# Editing a helical minibinder against a Sphingobacterium DUF4296 protein

The target, a DUF4296 domain-containing protein from Sphingobacterium: MKKKLILAMVLAIFAVACNSKKENGVPVVNLEALSAIPLDHSIDALAKGTEFIDVTLPPNARIDELSQKELGLLKAAAYRFYHHVSLADNQYKVDIKDPKSLYISDQVVKAYEQAIVNTNHFADSMAKAGQAIQLPAVNEEYLNKLLK

The starting binder, 78 residues long: NEEEEEEEEESKEEKEEKIREFARMFAEFWEEQAKKLAEELKKNKDEEEAKAQVTLIYIIFLLFLIPFLETMLEQLQQ

Here is the predicted structure of the unmutated complex.
């Protein structure tokens, strides 16, 4: 019962954040498609190598509509980028001395940086509303989940 | 003595209300943030390029948020 209610809340979050039009005021998104979006191929070599990564998504693309190639590029870029992300005082900090050494396009790097800013800002807003949230550490376990 | 010997663990209803509030706050946050990002990006990009970049940022933001949501759900079950 409580898991079903919590899942409904998570689905509502994803539905709004996926640019969905309202249906009866609450759009619906399939949580299983979002919670474990597996790859059908290995990205170990791409994530740990120096092949240049660039990805362009059409406007209003949905996370559950990404191609396997697009998803793999994003996960591989995340693996490289998040090695430069640390958590202190419940805020993520990005420390990239040489962005070119990531071999990721400037557009994609900027998107990851902005996502970090959004996450920190959202966590601050939650704390001010009395619903403080603990941001997860970016550790090797988390990074390895991206490769699957 | 004091009404509560210590802060009682949150009731089930309080935890579920926090999740609902989380969902509402996230939706409002992103809706406002997406508008601001689109306006800022249009200074150097046409409208379709700005929307594409906002979409990329959003998908990346969701990918990062999923593990946090799972952690929250686990905490509510304990």
């Amino acid at each position: 019962m409580k898991k079903k209610l919590i899942l409904a809340m998570v689905l509502a979050i994803f539905a709004v954040a996926c640019n969905s039009k309202k249906e009866n005021g609450v759009p619906v998104v399939n949580l299983e498609a979002l919670s474990a979006i597996p790859l059908d191929h290995s990205i170990d070599a791409l994530a740990k190598g120096t092949e240049f990564i660039d990805v362009t998504l059409p406007p209003n693309a949905r996370i559950d509509e990404l191609s396997q190639k697009e998803l793999g590029l994003l996960k591989a870029a995340a693996y490289r980028f998040y090695h430069h992300v640390s958590l202190a005082d419940n805020q993520y900090k990005v420390d990239i001395k040489d962005p070119k050494s990531l071999y990721i396009s400037d557009q994609v790097v900027k998107a990851y940086e902005q996502a970090i800013v959004n996450t920190n800002h959202f966590a601050d807003s939650m704390a001010k509303a009395g619903q403080a949230i603990q941001l997860p550490a970016v550790n090797e376990e988390y990074l390895n989940k991206l490769l699957k | 003595n004091e009404e509560e010997e210590e802060e009682e663990e949150e009731s089930k209803e309080e935890k579920e209300e926090k999740i609902r509030e989380f969902a509402r706050m996230f939706a409002e946050f992103w809706e406002e943030q997406a508008k601001k990002l689109a306006e800022e990006l249009k200074k150097n990009k046409d409208e379709e390029e700005a929307k594409a970049q906002v979409t990329l940022i959003y998908i990346i933001f969701l990918l990062f948020l999923i593990p946090f949501l799972e952690t929250m759900l686990e905490q509510l079950q304990q």

The binder's first helix lay along the target's N-terminal helix and its Asn118 to Met126 stretch. The second ran from the target's Pro59 loop, past Leu74, Ala111 and Tyr112, toward Pro136 and Tyr142. All structures and binding effects described here were computed, and none was measured.

Each mutant was made from the best design so far, the template, and compared with it. Edited residues always belong to the binder.

## Tyrosine at 33, aspartate at 53

The first mutant had tyrosine in place of Gln33, which grazed target Asn118 and His121, and aspartate in place of Gln53, which hydrogen-bonded to the backbone of target Gln107. Predicted affinity fell. Tyr33 made hydrogen bonds to target Gln114 and Asn118, while Asp53 still bonded to Gln107 but no longer packed against it. The new bonds may not have repaid the cost of shedding water.

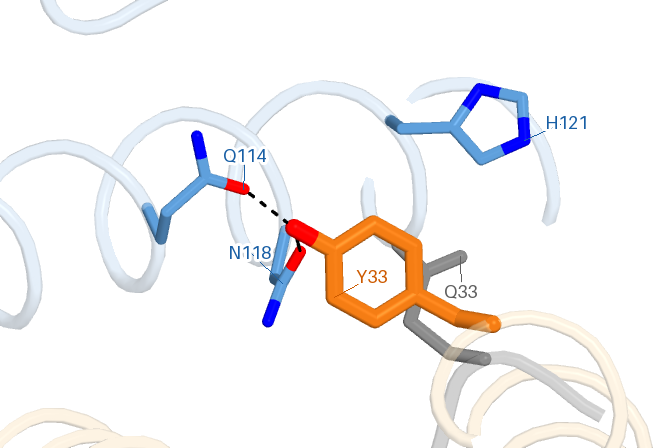
Tyrosine in place of Gln33 near target Gln114, Asn118 and His121, with the old side chain gray, the new one orange and target residues blue. Dashes in these pictures mark polar contacts in a single prediction; the text goes by what most predictions agree on, which may be fewer bonds.

## Leucines at 57 and 58

Leucine went in place of both Ile57, which touched target Ala111 and Gln114, and Tyr58, which rested on target Ala17. The pair was computed to be highly unfavorable, and the binder could not be placed reliably. Losing the broad tyrosine ring or altering the branching at 57 could each have spoiled the fit.

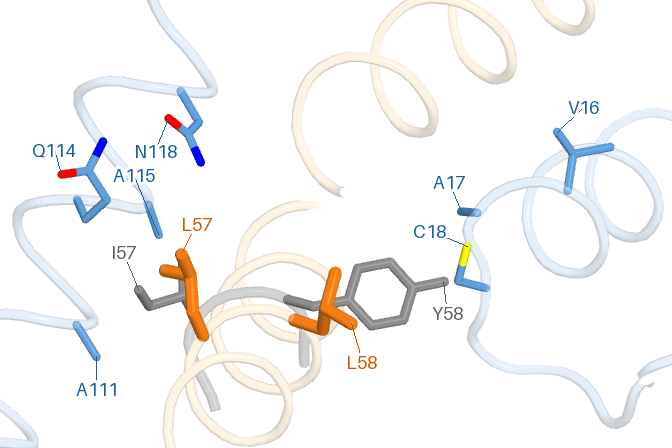
Leucines in place of Ile57 and Tyr58, with target Ala17, Ala111 and Gln114.

## Tyrosine at 22, lysine at 60

Tyrosine in place of Phe22 came with lysine in place of Ile60. Phe22 had met target Ile13, Phe122 and Met126, and Ile60 had sat among target Leu74, Ala111, Tyr112 and Ala115. The modelled interaction got much weaker, with no dependable arrangement. Both edits brought polar groups to greasy surroundings, and burying the lysine's charge was probably the costlier.

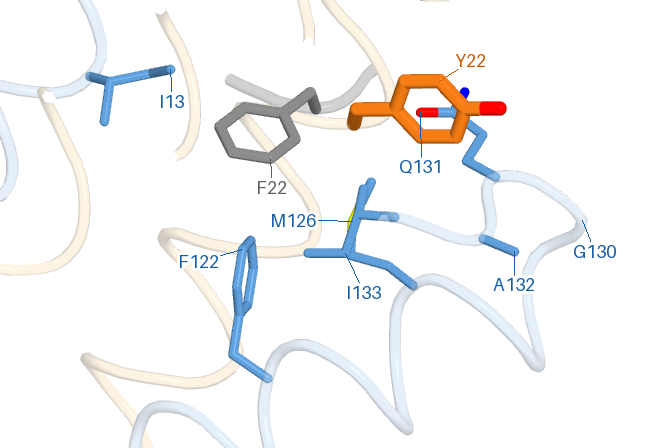
Tyrosine in place of Phe22, overlaid on the template's pose near target Ile13, Phe122 and Met126.

## Glutamate at 52, leucine at 70

This mutant carried glutamate in place of Ala52, which lay against target Pro59, and leucine in place of Glu70, which brushed target Ser35. It was expected to reduce affinity sharply, and the complex was left uncertain. A long, charged side chain may not have fitted where a methyl group met the proline.

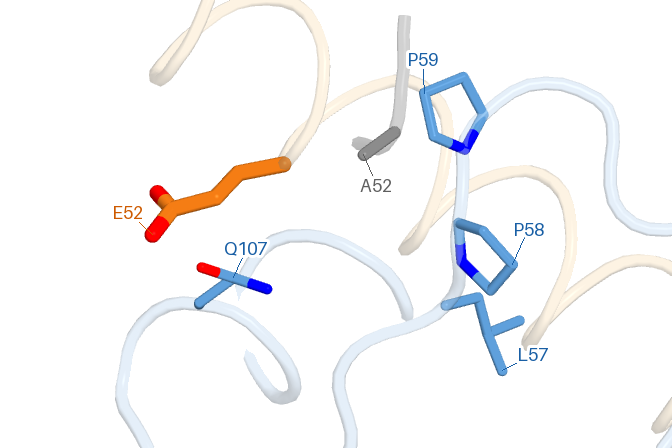
Glutamate in place of Ala52, overlaid on the template's pose near target Pro59 and Gln107.

## Tyrosine at 18, leucine at 60

Next came tyrosine in place of Lys18, which just reached target Gln131, and leucine in place of Ile60, in the hollow by target Leu74 and Tyr112. The combination was predicted to be deleterious. Tyr18 settled on Gln131, and Leu60 kept target Leu74, Ala111 and Tyr112 but lost Ala115, hinting that the hollow was sensitive to shape as well as polarity.

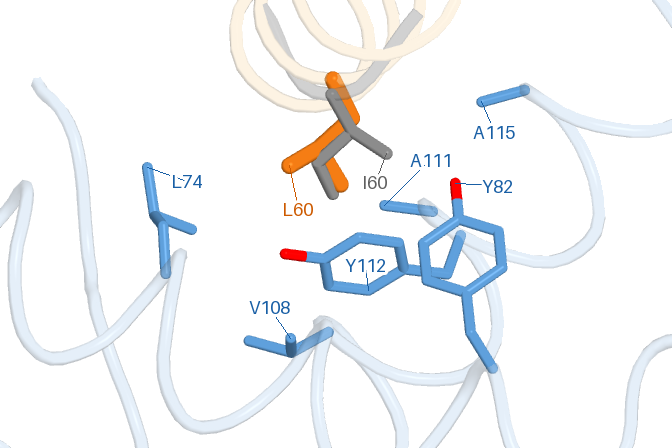
Leucine in place of Ile60, with target Leu74, Ala111, Tyr112 and Ala115.

## Glutamate at 57, leucine at 60

Leucine in place of Ile60 returned, now with glutamate in place of Ile57, the neighbor of target Ala111 and Gln114. Predicted affinity fell steeply, and no trustworthy binding mode emerged. Leu60 had done less harm in the previous mutant, so suspicion fell on the new charge beside Ala111.

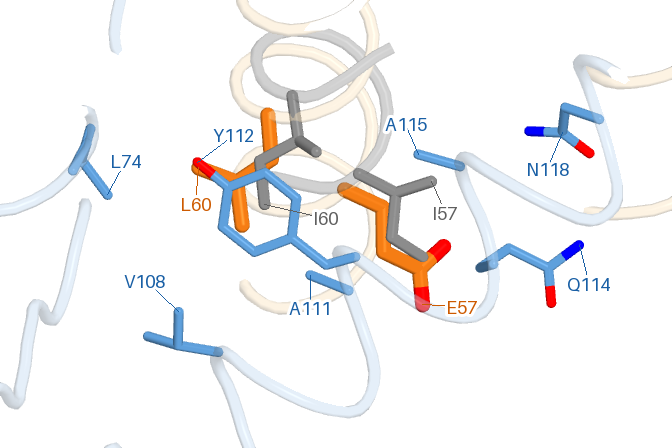
Glutamate and leucine in place of Ile57 and Ile60, with target Leu74, Ala111, Tyr112 and Gln114.

## Isoleucine at 63, methionine at 68

Here isoleucine stood in place of Leu63, which touched target Ile63, and methionine in place of Phe68, which touched target Ile133 and Pro136. The edits were predicted to be neutral, and the template was retained. The new isoleucine reached target Leu74 and Met68 found target Leu135, while binder Ala27 lost target Val16. One set of hydrophobic contacts had apparently been traded for a comparable one.

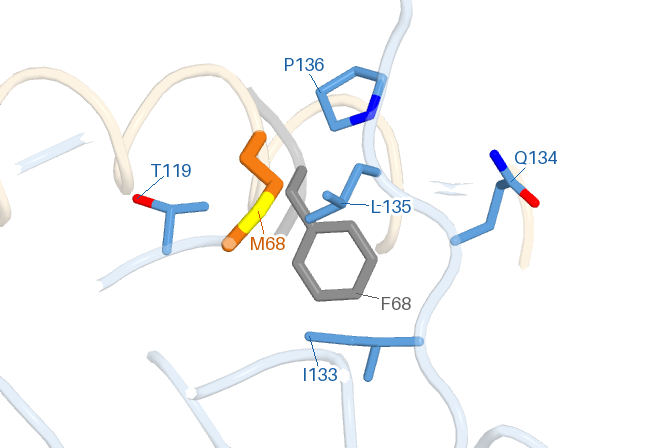
Methionine in place of Phe68, with target Ile133, Leu135 and Pro136.

## Glutamine at 22, asparagine at 33, tyrosine at 73

The edits were glutamine in place of Phe22, asparagine in place of Gln33 and tyrosine in place of Leu73. The old residues had met, respectively, the target's Phe122 patch, the fringe of its Asn118 and His121, and its Ile6. The modelled interaction got weaker. Gln22 kept only target Met126, Asn33 remained marginal and Tyr73 had no lasting partner. Lost hydrophobic burial at 22 and 73 was the likely cost.

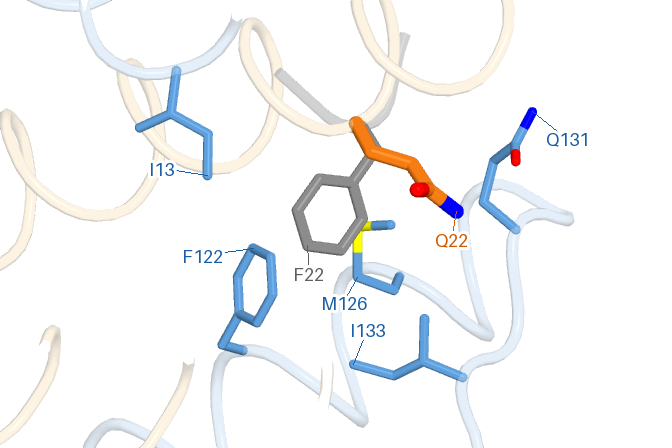
Glutamine in place of Phe22, with target Ile13, Phe122 and Met126.

## Methionine at 21, arginine at 51, tryptophan at 56

Methionine in place of Glu21 and arginine in place of Lys51 changed the partners of target Gln131 and Pro59. With them came tryptophan in place of Leu56, which nestled among target Leu57, Val108 and Ala111. The set was computed to be strongly unfavorable and gave no credible complex. An indole too large for the leucine's niche was a plausible cause.

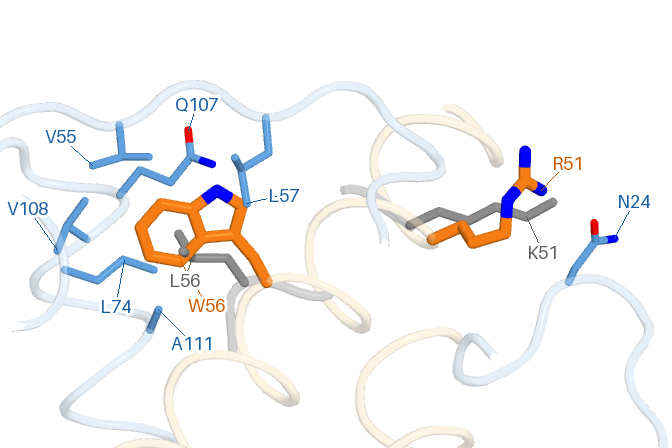
Tryptophan and arginine in place of Leu56 and Lys51, with target Leu57, Val108 and Ala111.

## Leucines at 27 and 64

Leucine went in place of Ala27, next to target Val16, and in place of Phe64, which reached target Tyr82, Tyr92, Ile116, Thr119 and Tyr142. Predicted affinity rose, and this mutant became the template. Leu27 stayed on Val16, Leu64 lay against target Tyr82 and Tyr112, and binder Leu63 gained target Leu71. More nonpolar surface at 27 or an easier fit at 64 could have been responsible.

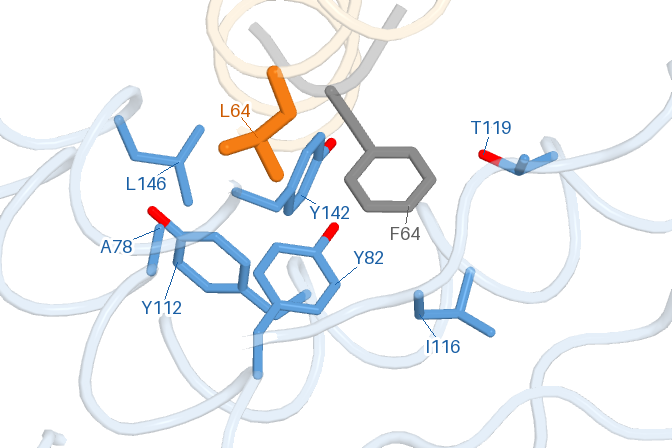
Leucine in place of Phe64, with target Tyr82, Tyr112, Thr119 and Tyr142.

## Histidine at 15, tyrosine at 21, alanine at 59

This mutant had histidine in place of Lys15, which lacked a regular partner, tyrosine in place of Glu21, which skimmed target Gln131, and alanine in place of Ile59, which leaned on target Leu57 and Leu66. It was expected to reduce affinity. His15 stayed unengaged and Tyr21 met Gln131, but Ala59 hardly reached the leucines. Nearby contacts rearranged, and binder Gln53 lost its hydrogen bond to target Gln107. The alanine probably left a cavity.

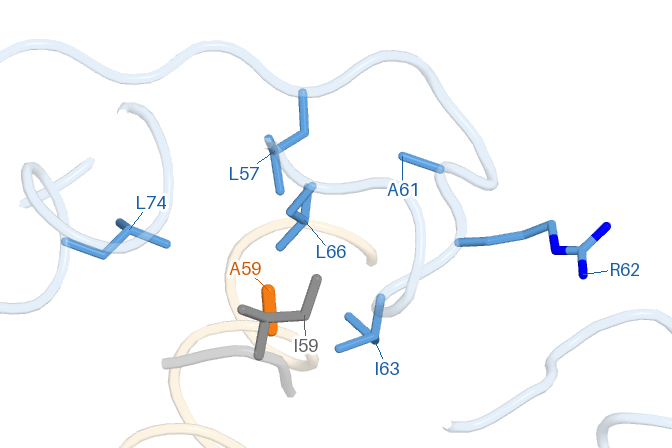
Alanine in place of Ile59, with target Leu57, Ile63 and Leu66.

## Aspartate at 64, isoleucine at 76

Aspartate in place of Leu64, the neighbor of target Tyr82 and Tyr112, was paired with isoleucine in place of Leu76, which had no consistent contact. Predicted affinity was essentially unchanged, so the template stood. Asp64 hydrogen-bonded to Tyr82, Ile76 stayed free, and binder Pro67 lost target Tyr142. The tyrosine hydroxyl may have offset the price of a carboxylate there.

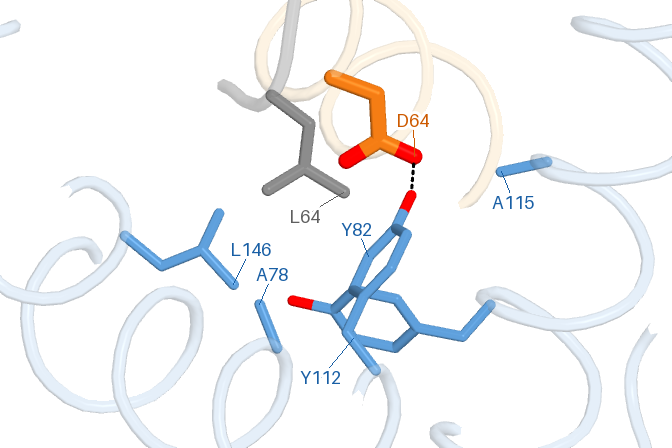
Aspartate in place of Leu64, with target Tyr82 and Tyr112.

## Methionine at 22, tryptophan at 29

Methionine went in place of Phe22, then touching target Phe122 and Met126, and tryptophan in place of Phe29, which covered target Asn118, His121 and Phe122. The result was predicted to be severely deleterious. The binder moved, with Met22 turning to target Ala8 and Gln131 and Trp29 keeping only Asn118 and His121. Neither now touched Phe122, which may have been an anchor for the first helix.

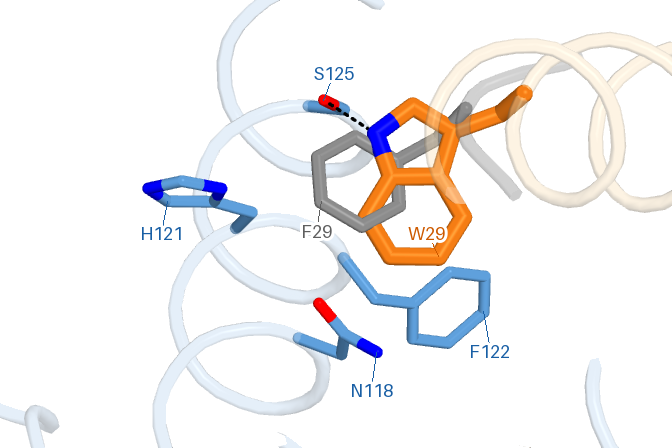
Tryptophan in place of Phe29, with target Asn118, His121 and Phe122.

## Tryptophan at 64, alanine at 71

Tryptophan in place of Leu64, by target Tyr82 and Tyr112, came with alanine in place of Thr71, which lay on target Pro136. Predicted affinity dropped. Trp64 hydrogen-bonded to Tyr82 and reached target Thr119 but lost Tyr112, Ala71 kept Pro136, and binder Met25 gained target Phe122. The contacts did not clearly explain the loss, though the indole may have been too bulky.

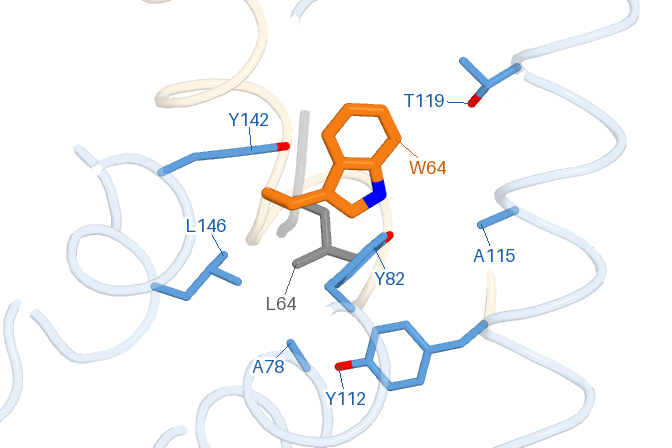
Tryptophan in place of Leu64, with target Tyr82, Tyr112 and Thr119.

## Histidine at 22, alanine at 67

The edits were histidine in place of Phe22, against target Phe122 and Met126, and alanine in place of Pro67, against target Tyr142. The modelled interaction got far weaker, and the binder's position became unreliable. A small polar ring probably suited the greasy patch poorly, and removing the proline may also have reshaped the second helix.

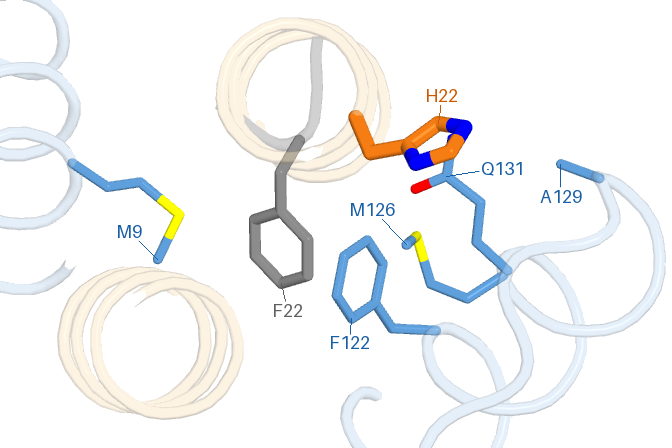
Histidine in place of Phe22, overlaid on the template's pose near target Phe122 and Met126.

## Tryptophan at 22, asparagine at 57

Tryptophan went in place of Phe22, again at target Phe122 and Met126, and asparagine in place of Ile57, at target Ala111 and Gln114. The pair was expected to enhance affinity and was carried forward in a new template.

The binder settled somewhat differently. Trp22 spanned target Met126 and Ile133, binder Met25 picked up Phe122, and Asn57 kept Ala111. Contacts with target Gln114 were lost, as were binder Gln53's hydrogen bond and binder Ile60's contact with Ala111. The indole's broad nonpolar face may have outweighed these losses, although the compact, uncharged asparagine could also have helped.

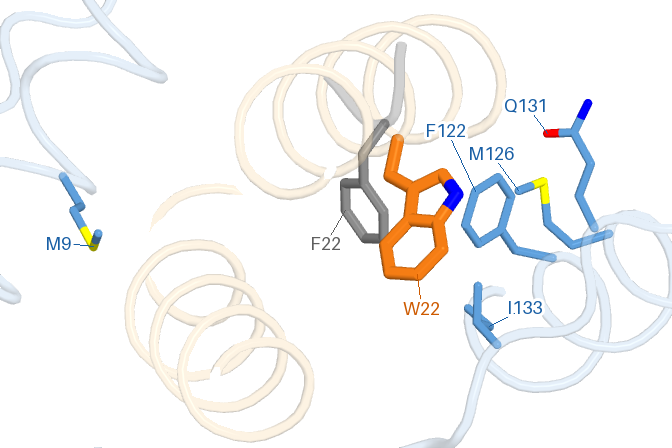
Tryptophan in place of Phe22, with target Phe122, Met126 and Ile133.

## Threonine at 63, glycine at 64, aspartate at 67

This mutant had threonine in place of Leu63, glycine in place of Leu64 and aspartate in place of Pro67. Leu63 had touched target Ile63, Leu71 and Leu74, Leu64 target Tyr82 and Tyr112, and Pro67 target Lys145. Predicted affinity plunged. The binder was displaced, Thr63 and Asp67 only grazed target Ile63 and Leu146 respectively, and Gly64 held nothing. Stripping out adjacent leucines likely hollowed the interface, and glycine may have loosened the helix.

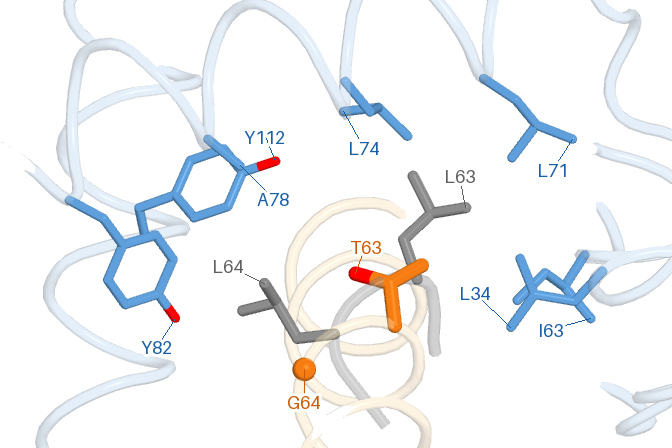
Threonine and glycine in place of Leu63 and Leu64, with target Ile63, Leu71, Leu74, Tyr82 and Tyr112.

## Arginine at 18, tyrosine at 29, aspartate at 48

Arginine went in place of Lys18, by now without a stable partner, tyrosine in place of Phe29, over target Asn118, His121 and Phe122, and aspartate in place of Glu48, at the edge of target Pro59. These edits were computed to be favorable, and all entered the template. Tyr29 kept the ring's contacts and added a hydrogen bond to His121, Asp48 closed on Pro59, and Arg18 stayed unengaged. Adding a polar bond without sacrificing packing was an attractive explanation, though the tyrosine was never tried alone.

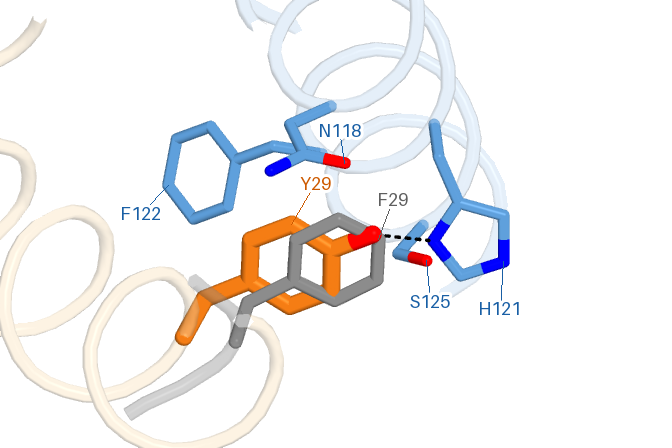
Tyrosine in place of Phe29, with target Asn118, His121 and Phe122.

## Methionine at 16, tryptophan at 60

Methionine in place of Glu16, which lay on target Leu5, accompanied tryptophan in place of Ile60, which sat against target Leu74 and Tyr112. The mutant was expected to reduce affinity greatly, and no convincing complex formed. The indole probably overfilled a hollow where even leucine had seemed a poorer fit.

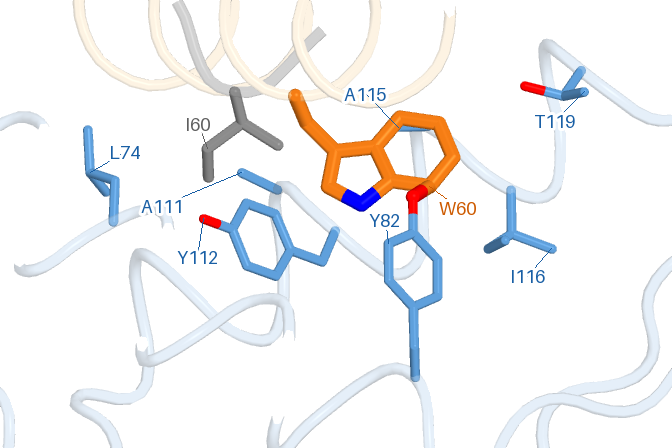
Tryptophan in place of Ile60, with target Leu74, Ala111, Tyr112 and Ala115.

## What the target wants from a binder

The best design overall was the last template: NEEEEEEEEESKEEKEERIREWARMFLEYWEEQAKKLAEELKKNKDEDEAKAQVTLNYIIFLLLLIPFLETMLEQLQQ

It differed from the start by Arg18, Trp22, Leu27, Tyr29, Asp48, Asn57 and Leu64. Its predicted affinity was much higher, and its interface was modelled with confidence.

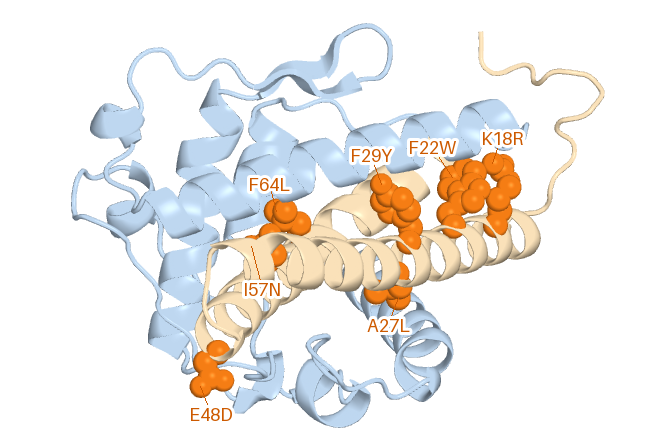
The final complex, with the target pale blue, the binder pale orange and side chains that differ from the start as orange spheres.

Because edits always came in groups, each position's preference remained an inference. On the binder's first helix, the predictions favored a large, mostly nonpolar ring at 22, ideally tryptophan against target Met126 and Ile133. They also favored tyrosine at 29, covering target Phe122 and bonding to His121, and leucine at 27, which ended up against target Ile13 and Phe14.

On the second helix, they favored a closely fitted aliphatic core of Leu56, Ile59, Ile60 and leucine or isoleucine at 63, facing target Leu57, Ile63, Leu74 and Tyr112. Position 64 did best with a medium-sized side chain beside target Tyr82, leucine or even aspartate. Position 57 suited a compact, uncharged asparagine, and 52 stayed alanine against target Pro59.

The predictions argued against charge at 52, 57 or 60, tryptophan at 29, 56, 60 or 64, and smaller or more polar residues at 22. They also discouraged trimming 59, 63 or 64 to small side chains, and new hydrogen bonds gained at the expense of packing.